The target is glutamate 5-kinase from Pseudomonas, possibly a single domain of it: MGMRDDIQSELAEAFDDDLADAVSQVTGSYTGPGVFDPLTETTTAETIVYTGRGVISGFKVERIDGANIKSGDARCVILSNEISAVPDVGHRFSADGTNYTVHSVSPDPAGATYQLHLRRA

The starting binder is a nanobody, numbered sequentially along its chain: DVQLVESGGGSVQAGGSLRLSCAASGKTSSINSVGWFRQAPGKEREGVAAGLTLYGLTYYADSVKGRFTVSLDNAENTVYLQMNSLKPEDTALYYCAADSSHTLDLRKLEKADYWGQGTQVTVSS

A model of the two together, with the target as the first chain:
Amino acid sequence: MGMRDDIQSELAEAFDDDLADAVSQVTGSYTGPGVFDPLTETTTAETIVYTGRGVISGFKVERIDGANIKSGDARCVILSNEISAVPDVGHRFSADGTNYTVHSVSPDPAGATYQLHLRRA
Amino acid sequence: DVQLVESGGGSVQAGGSLRLSCAASGKTSSINSVGWFRQAPGKEREGVAAGLTLYGLTYYADSVKGRFTVSLDNAENTVYLQMNSLKPEDTALYYCAADSSHTLDLRKLEKADYWGQGTQVTVSS
Repeated sequence: MGMRDDIQSELAEAFDDDLADAVSQVTGSYTGPGVFDPLTETTTAETIVYTGRGVISGFKVERIDGANIKSGDARCVILSNEISAVPDVGHRFSADGTNYTVHSVSPDPAGATYQLHLRRA
Repeated sequence: DVQLVESGGGSVQAGGSLRLSCAASGKTSSINSVGWFRQAPGKEREGVAAGLTLYGLTYYADSVKGRFTVSLDNAENTVYLQMNSLKPEDTALYYCAADSSHTLDLRKLEKADYWGQGTQVTVSS
């Protein structure tokens, strides 16, 4: 069993139990690539939606500088095997009734998670 | 092998704050989960808080939630426990523990491979 699978299994267990109070249902969305209709010469784009669960947390007050990290920013950790699309900068993102935009996505060398920096919309 | 050394203990008045450090040395790449435990005289050791080194996820026992904060400095191989709003019942010998699992379950971490020698925290009324 690979390292990614092991990490994802242990994190999913934590999401179900020890972290359950911090786990939220999350929804992300973005405007997909357009589909060109050569008969009408128009392009139609659809909103792509993906859902999952993630652990939402804030930033420490000491780290809030009003530029890179703003008041109201949040962090979110999502298991990459639990969602159908890859979160990316600019996606709309909602959790617990709060709307955000994905400000950045931090790398995970193991590929087990997406680690998001969220900014209030 | 991994060695863990706690520091930052001391005496403080109720309502005060202390910051404990747990410095790791040796094969630290094998450490994925770190826990803080405490033991008061005549009591069983109890789990206080846990953290994952790779993902910044943390868990807190109900008795300290909102007052204690775990933070990790992977560059320094150090885990911190910031203890605020201290109460006399927080008086105990505090230990850090670590192993290669990716768990936040304090019951599992109580069986961790590596333990420090502890640092004393005393909170007076």

All structures and outcomes here are computed predictions, not measurements.

## Variant 1

What happens on changing the binder's tyrosine 55, in CDR2, to phenylalanine?

Result: The variant is predicted to bind far worse. Tyr55 rests against the target's Ile7, Leu11, Asp108 and Thr113, whereas Phe55 leaves no reliable binding pose. Only a hydroxyl is removed, suggesting that this partly polar site needs it.

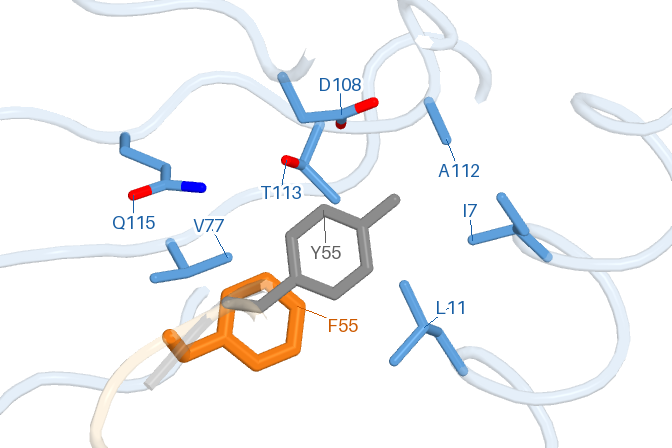
Tyrosine 55 to phenylalanine near target Ile7, Leu11, Asp108 and Thr113, with old side chain gray, new orange and target residues blue. Throughout, dashed lines are the polar contacts of just the one model drawn; the description keeps to bonds found in a majority of the models.

## Variant 2

How does CDR2 respond to leucine 54 to threonine, leucine 57 to phenylalanine and tyrosine 59 to lysine?

Result: A stronger binder is expected, and it becomes the parent sequence. Phe57 keeps leucine's contacts with the target's Leu19, Val55 and Val77 and also reaches Leu11 and Phe15. Lys59 still lies against target Asp18, now with a salt bridge, while Thr54 loses a faint contact with target Gln115. In CDR3, His102 gains a hydrogen bond to target Glu10, and Leu104 meets Asp18. Fuller hydrophobic packing and charge pairing may both help, but neither is isolated.

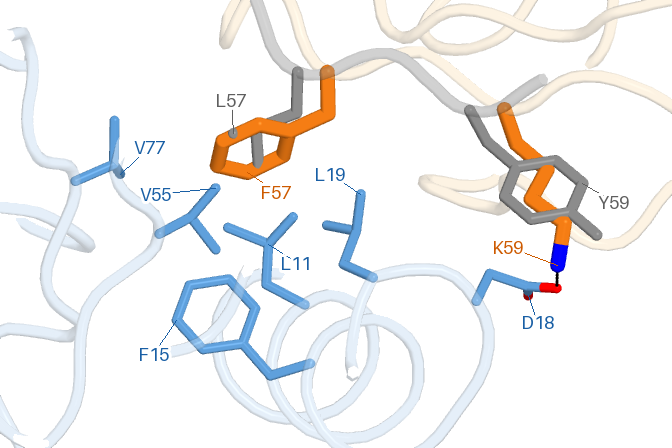
Leucine 57 to phenylalanine and tyrosine 59 to lysine, with target Leu11, Phe15, Asp18, Leu19, Val55 and Val77.

## Variant 3

What follows from phenylalanine 57 to asparagine, with serine 101 to methionine and leucine 104 to arginine in CDR3?

Result: Binding is far less likely, by the model, and no dependable pose emerges. Ser101 only grazes target Glu10, but Phe57 and Leu104 both cover target Leu19. Polar replacements probably suit that greasy surface poorly, though their effects cannot be separated.

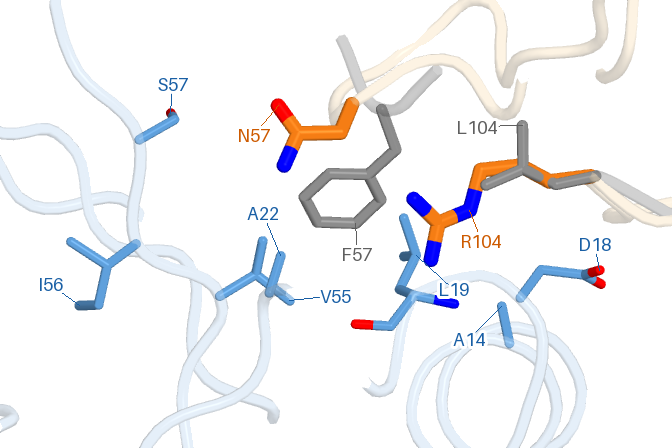
Phenylalanine 57 to asparagine and leucine 104 to arginine, overlaid on the parent's pose near target Asp18, Leu19 and Val55.

## Variant 4

What about tyrosine 55 to tryptophan, phenylalanine 57 to isoleucine and, in CDR3, lysine 108 to serine?

Result: The combination is predicted to be severely damaging. The model cannot place the binder with confidence. Both aromatic contacts are reshaped and Lys108's salt bridge to target Glu13 is removed, so any of the replacements could be responsible.

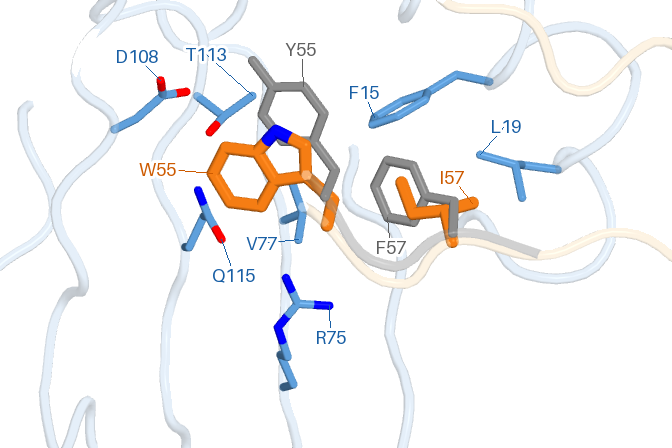
Tyrosine 55 to tryptophan and phenylalanine 57 to isoleucine, overlaid on the parent's pose near target Phe15, Leu19, Arg75 and Thr113.

## Variant 5

How does tyrosine 55 to serine fare?

Result: A much weaker binder is expected. The parent's Tyr55 sits against target Ile7, Leu11 and Thr113, with its backbone hydrogen-bonded to Arg75. Serine gives no reliable pose, presumably because a hydroxyl without the ring cannot fill this space.

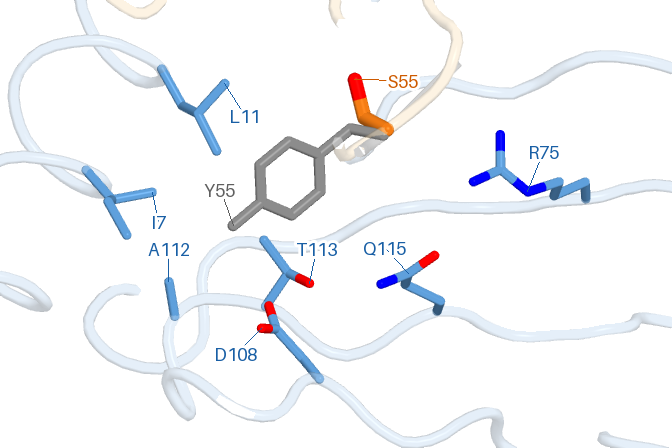
Tyrosine 55 to serine, overlaid on the parent's pose near target Ile7, Leu11, Arg75 and Thr113.

## Variant 6

And tyrosine 55 to methionine?

Result: This variant is predicted to bind far worse, with no trustworthy pose. Methionine could in principle cover target Ile7 and Leu11, but it lacks tyrosine's flat ring and polar tip.

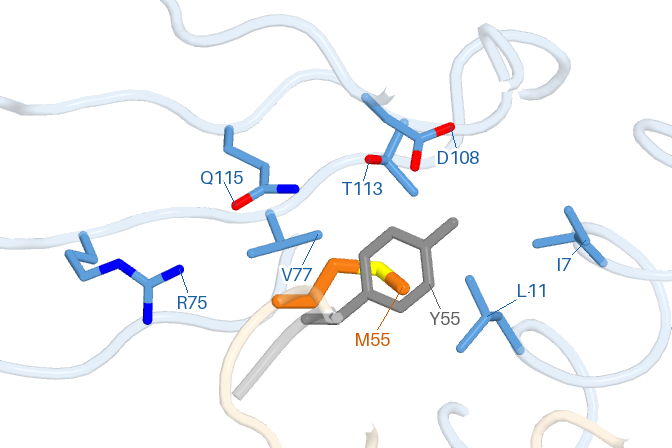
Tyrosine 55 to methionine, with target Ile7, Leu11, Arg75 and Thr113.

## Variant 7

What does lysine 59 to aspartate do?

Result: The model makes binding much less likely and finds no convincing pose. Lys59 pairs with target Asp18, so reversing its charge probably turns attraction into repulsion.

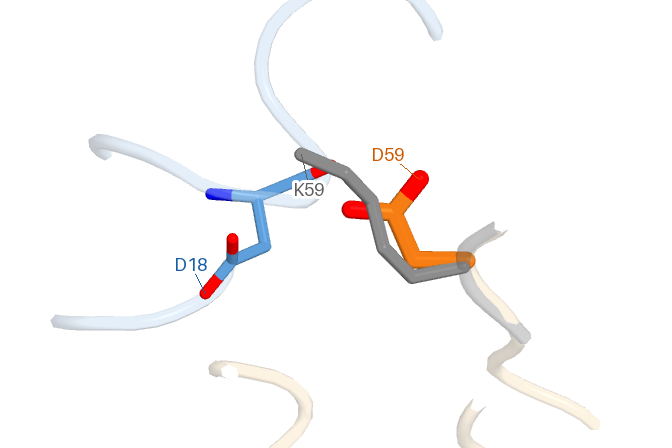
Lysine 59 to aspartate, overlaid on the parent's pose beside target Asp18.

## Variant 8

What is the effect of tyrosine 55 to glycine?

Result: The replacement is predicted to be highly damaging, and the pose becomes uncertain. Glycine leaves no side chain to meet target Ile7, Leu11 and Thr113, and may also loosen the loop.

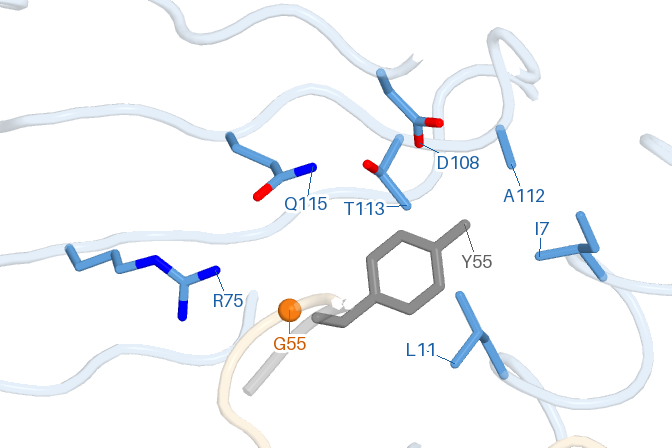
Tyrosine 55 to glycine, overlaid on the parent's pose near target Ile7, Leu11 and Thr113.

## Variant 9

What comes of threonine 58 to leucine in CDR2, with serine 101 to threonine and aspartate 105 to isoleucine in CDR3?

Result: Far worse binding is predicted, without a reliable pose. The parent's Thr58 and Ser101 only brush target Leu19 and Glu10, respectively. Asp105 hydrogen-bonds through its backbone to target Asp18, despite their like charges. Isoleucine may be too bulky or greasy there, but the cause is not isolated.

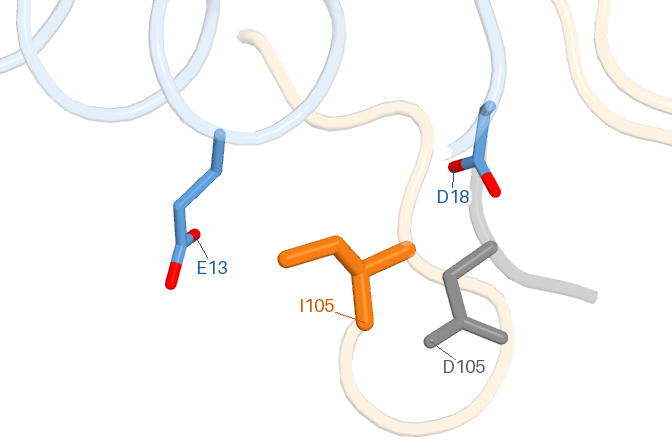
Aspartate 105 to isoleucine, with target Glu13 and Asp18.

## Variant 10

What if the only replacement is aspartate 105 to serine?

Result: The variant is predicted to bind better and becomes the parent sequence. Ser105 keeps the backbone hydrogen bond to target Asp18 while shedding the negative charge, which likely relieves repulsion.

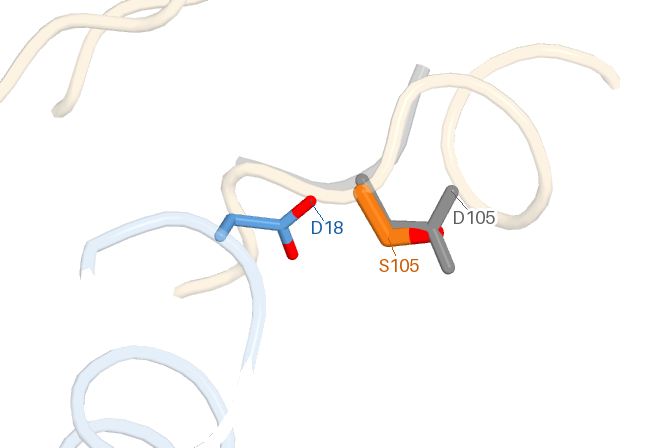
Aspartate 105 to serine, beside target Asp18.

## Variant 11

How do phenylalanine 57 to leucine, serine 101 to glycine and lysine 108 to arginine work together?

Result: They are expected to make a weaker binder. Leu57 still touches target Leu19, Val55 and Val77 but no longer reaches Phe15. Gly101 still grazes target Glu10, Arg108 preserves the salt bridge to target Glu13, and binder Lys65 gains one to target Asp21. Reduced packing at 57 is a plausible but unproven cause.

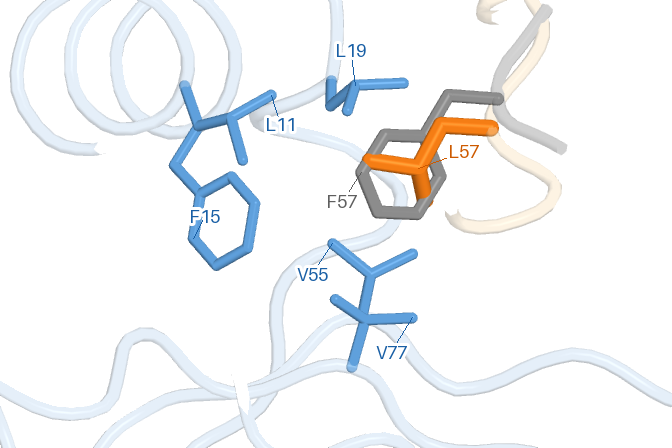
Phenylalanine 57 to leucine, with target Phe15, Leu19, Val55 and Val77.

## Variant 12

What happens with histidine 102 to glycine in CDR3?

Result: Predicted binding is worse. His102 lies against target Ile7 and Glu10, hydrogen-bonding to Glu10 through both backbone and side chain, whereas Gly102 scarcely reaches it. Binder Thr103 picks up packing and a hydrogen bond with Glu10, and Leu104 trades target Asp18 for Ala14, apparently without making up the loss.

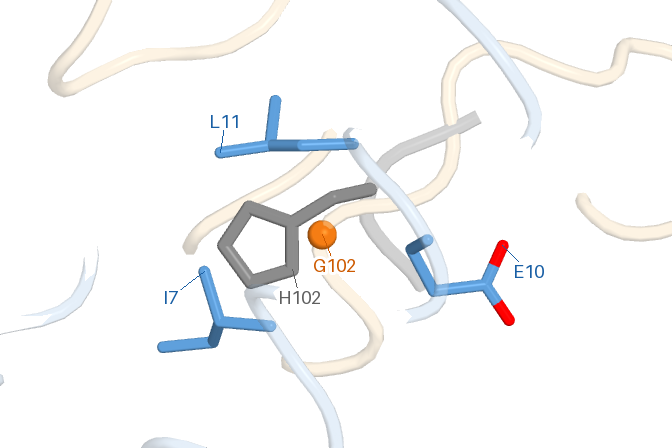
Histidine 102 to glycine, with target Ile7, Glu10 and Leu11.

## Variant 13

How does CDR3 take serine 101 to tyrosine, leucine 104 to lysine and serine 105 to arginine?

Result: This variant is far less likely to bind, by the model, and has no dependable pose. In the parent, Leu104 covers target Asp18 and Leu19, and Ser105 bonds to Asp18. Positive charges might seem suited to this acidic stretch, but crowding or lost hydrophobic contact may outweigh any attraction.

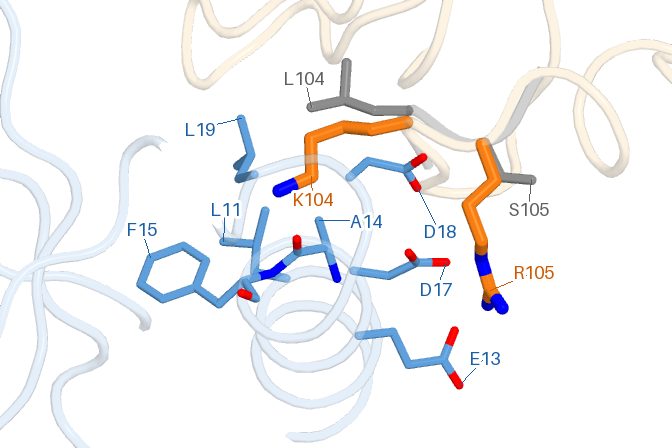
Leucine 104 to lysine and serine 105 to arginine, overlaid on the parent's pose near target Glu13, Asp17, Asp18 and Leu19.

## Variant 14

How does tyrosine 55 to methionine fare now that the parent sequence carries Ser105?

Result: A much weaker binder is again expected. This time a pose holds, and Met55 keeps the contact with target Leu11 and the backbone bond to Arg75. It loses tyrosine's contacts with target Thr113 and Gln115, suggesting that the polar side of this site matters too.

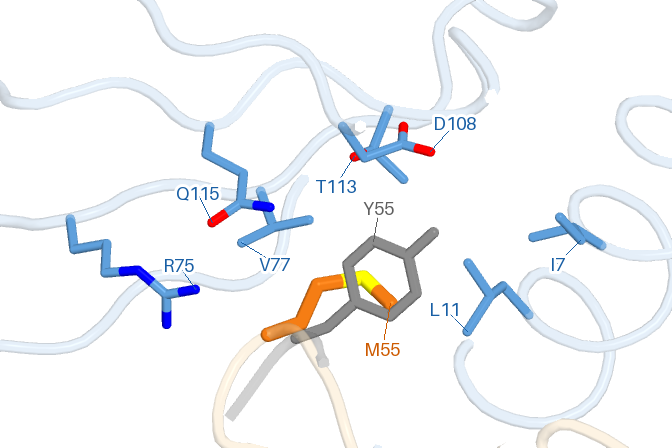
Tyrosine 55 to methionine, with target Leu11, Arg75, Thr113 and Gln115.

## Variant 15

What about histidine 102 to leucine?

Result: The replacement is predicted to be damaging. Leu102 presses against target Glu10 and Leu11, but loses Ile7 and the hydrogen bonds to Glu10. Bulk alone seems insufficient here.

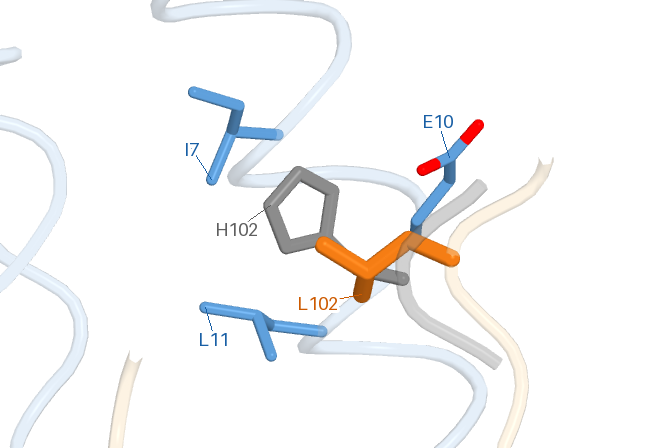
Histidine 102 to leucine, with target Ile7, Glu10 and Leu11.

## Variant 16

What does serine 101 to alanine do?

Result: It is predicted to be tolerated, with essentially no change, and the parent sequence stays. Both residues only skim target Glu10, so the hydroxyl appears dispensable.

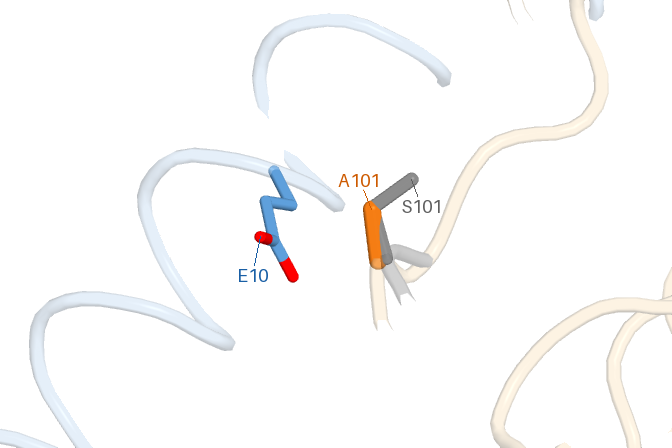
Serine 101 to alanine, beside target Glu10.

## Variant 17

And serine 101 to proline?

Result: This replacement is predicted to be advantageous and is kept. Pro101 also only skims target Glu10, while binder Lys59 swaps its salt bridge with target Asp18 for a hydrogen bond to that residue's backbone. These contacts do not clearly explain the gain; proline may stiffen CDR3 next to His102.

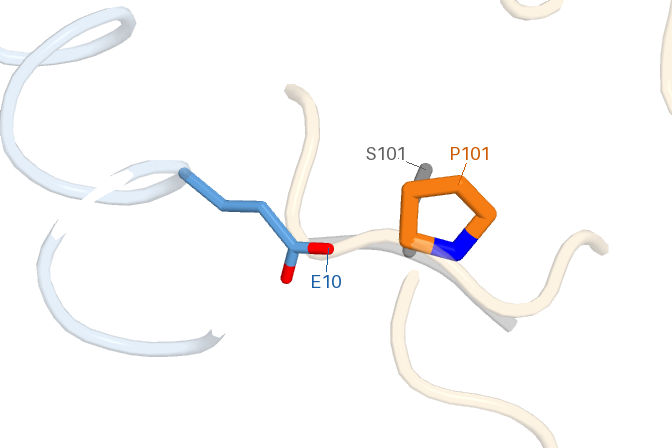
Serine 101 to proline, beside target Glu10.

## What the predictions favor

The best design overall is variant 17: DVQLVESGGGSVQAGGSLRLSCAASGKTSSINSVGWFRQAPGKEREGVAAGLTTYGFTKYADSVKGRFTVSLDNAENTVYLQMNSLKPEDTALYYCAADSPHTLSLRKLEKADYWGQGTQVTVSS

It carries Thr54, Phe57, Lys59, Pro101 and Ser105 and is predicted to bind far better than the starting nanobody, with moderate confidence in the modelled interface.

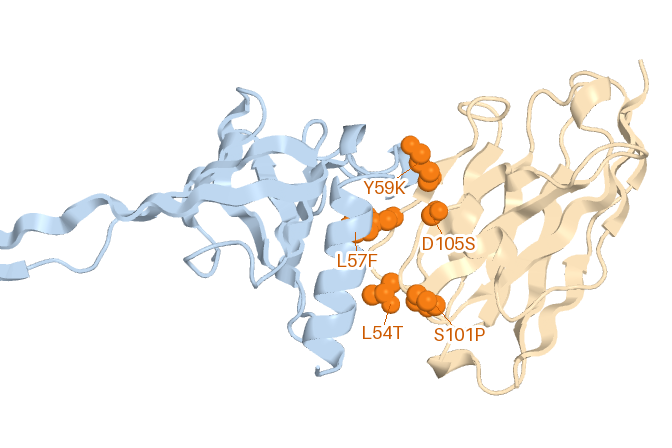
The final complex, with target pale blue, binder pale orange and side chains that differ from the start as orange spheres.

In CDR2, the predictions favor tyrosine at 55, whose ring covers target Ile7, Leu11 and Thr113 and which, in the final model, hydrogen-bonds to Asp108 and Arg75. Position 57 appears to suit a large hydrophobic ring spanning target Leu11, Phe15, Leu19, Val55 and Val77, and position 59 a lysine facing Asp18.

In CDR3, they favor proline at 101, histidine at 102 to bond with target Glu10, and a small, neutral serine at 105 beside Asp18. Hydrophobic Leu104 on target Leu19 and positive Lys108 opposite Glu13 also persist, though neither is tested alone.

The models argue against replacing Tyr55 or His102 and against acidic side chains near target Asp18. Less certainly, since these replacements come in groups, they disfavor smaller or polar residues at 57, charged ones at 104 and bulky ones at 105.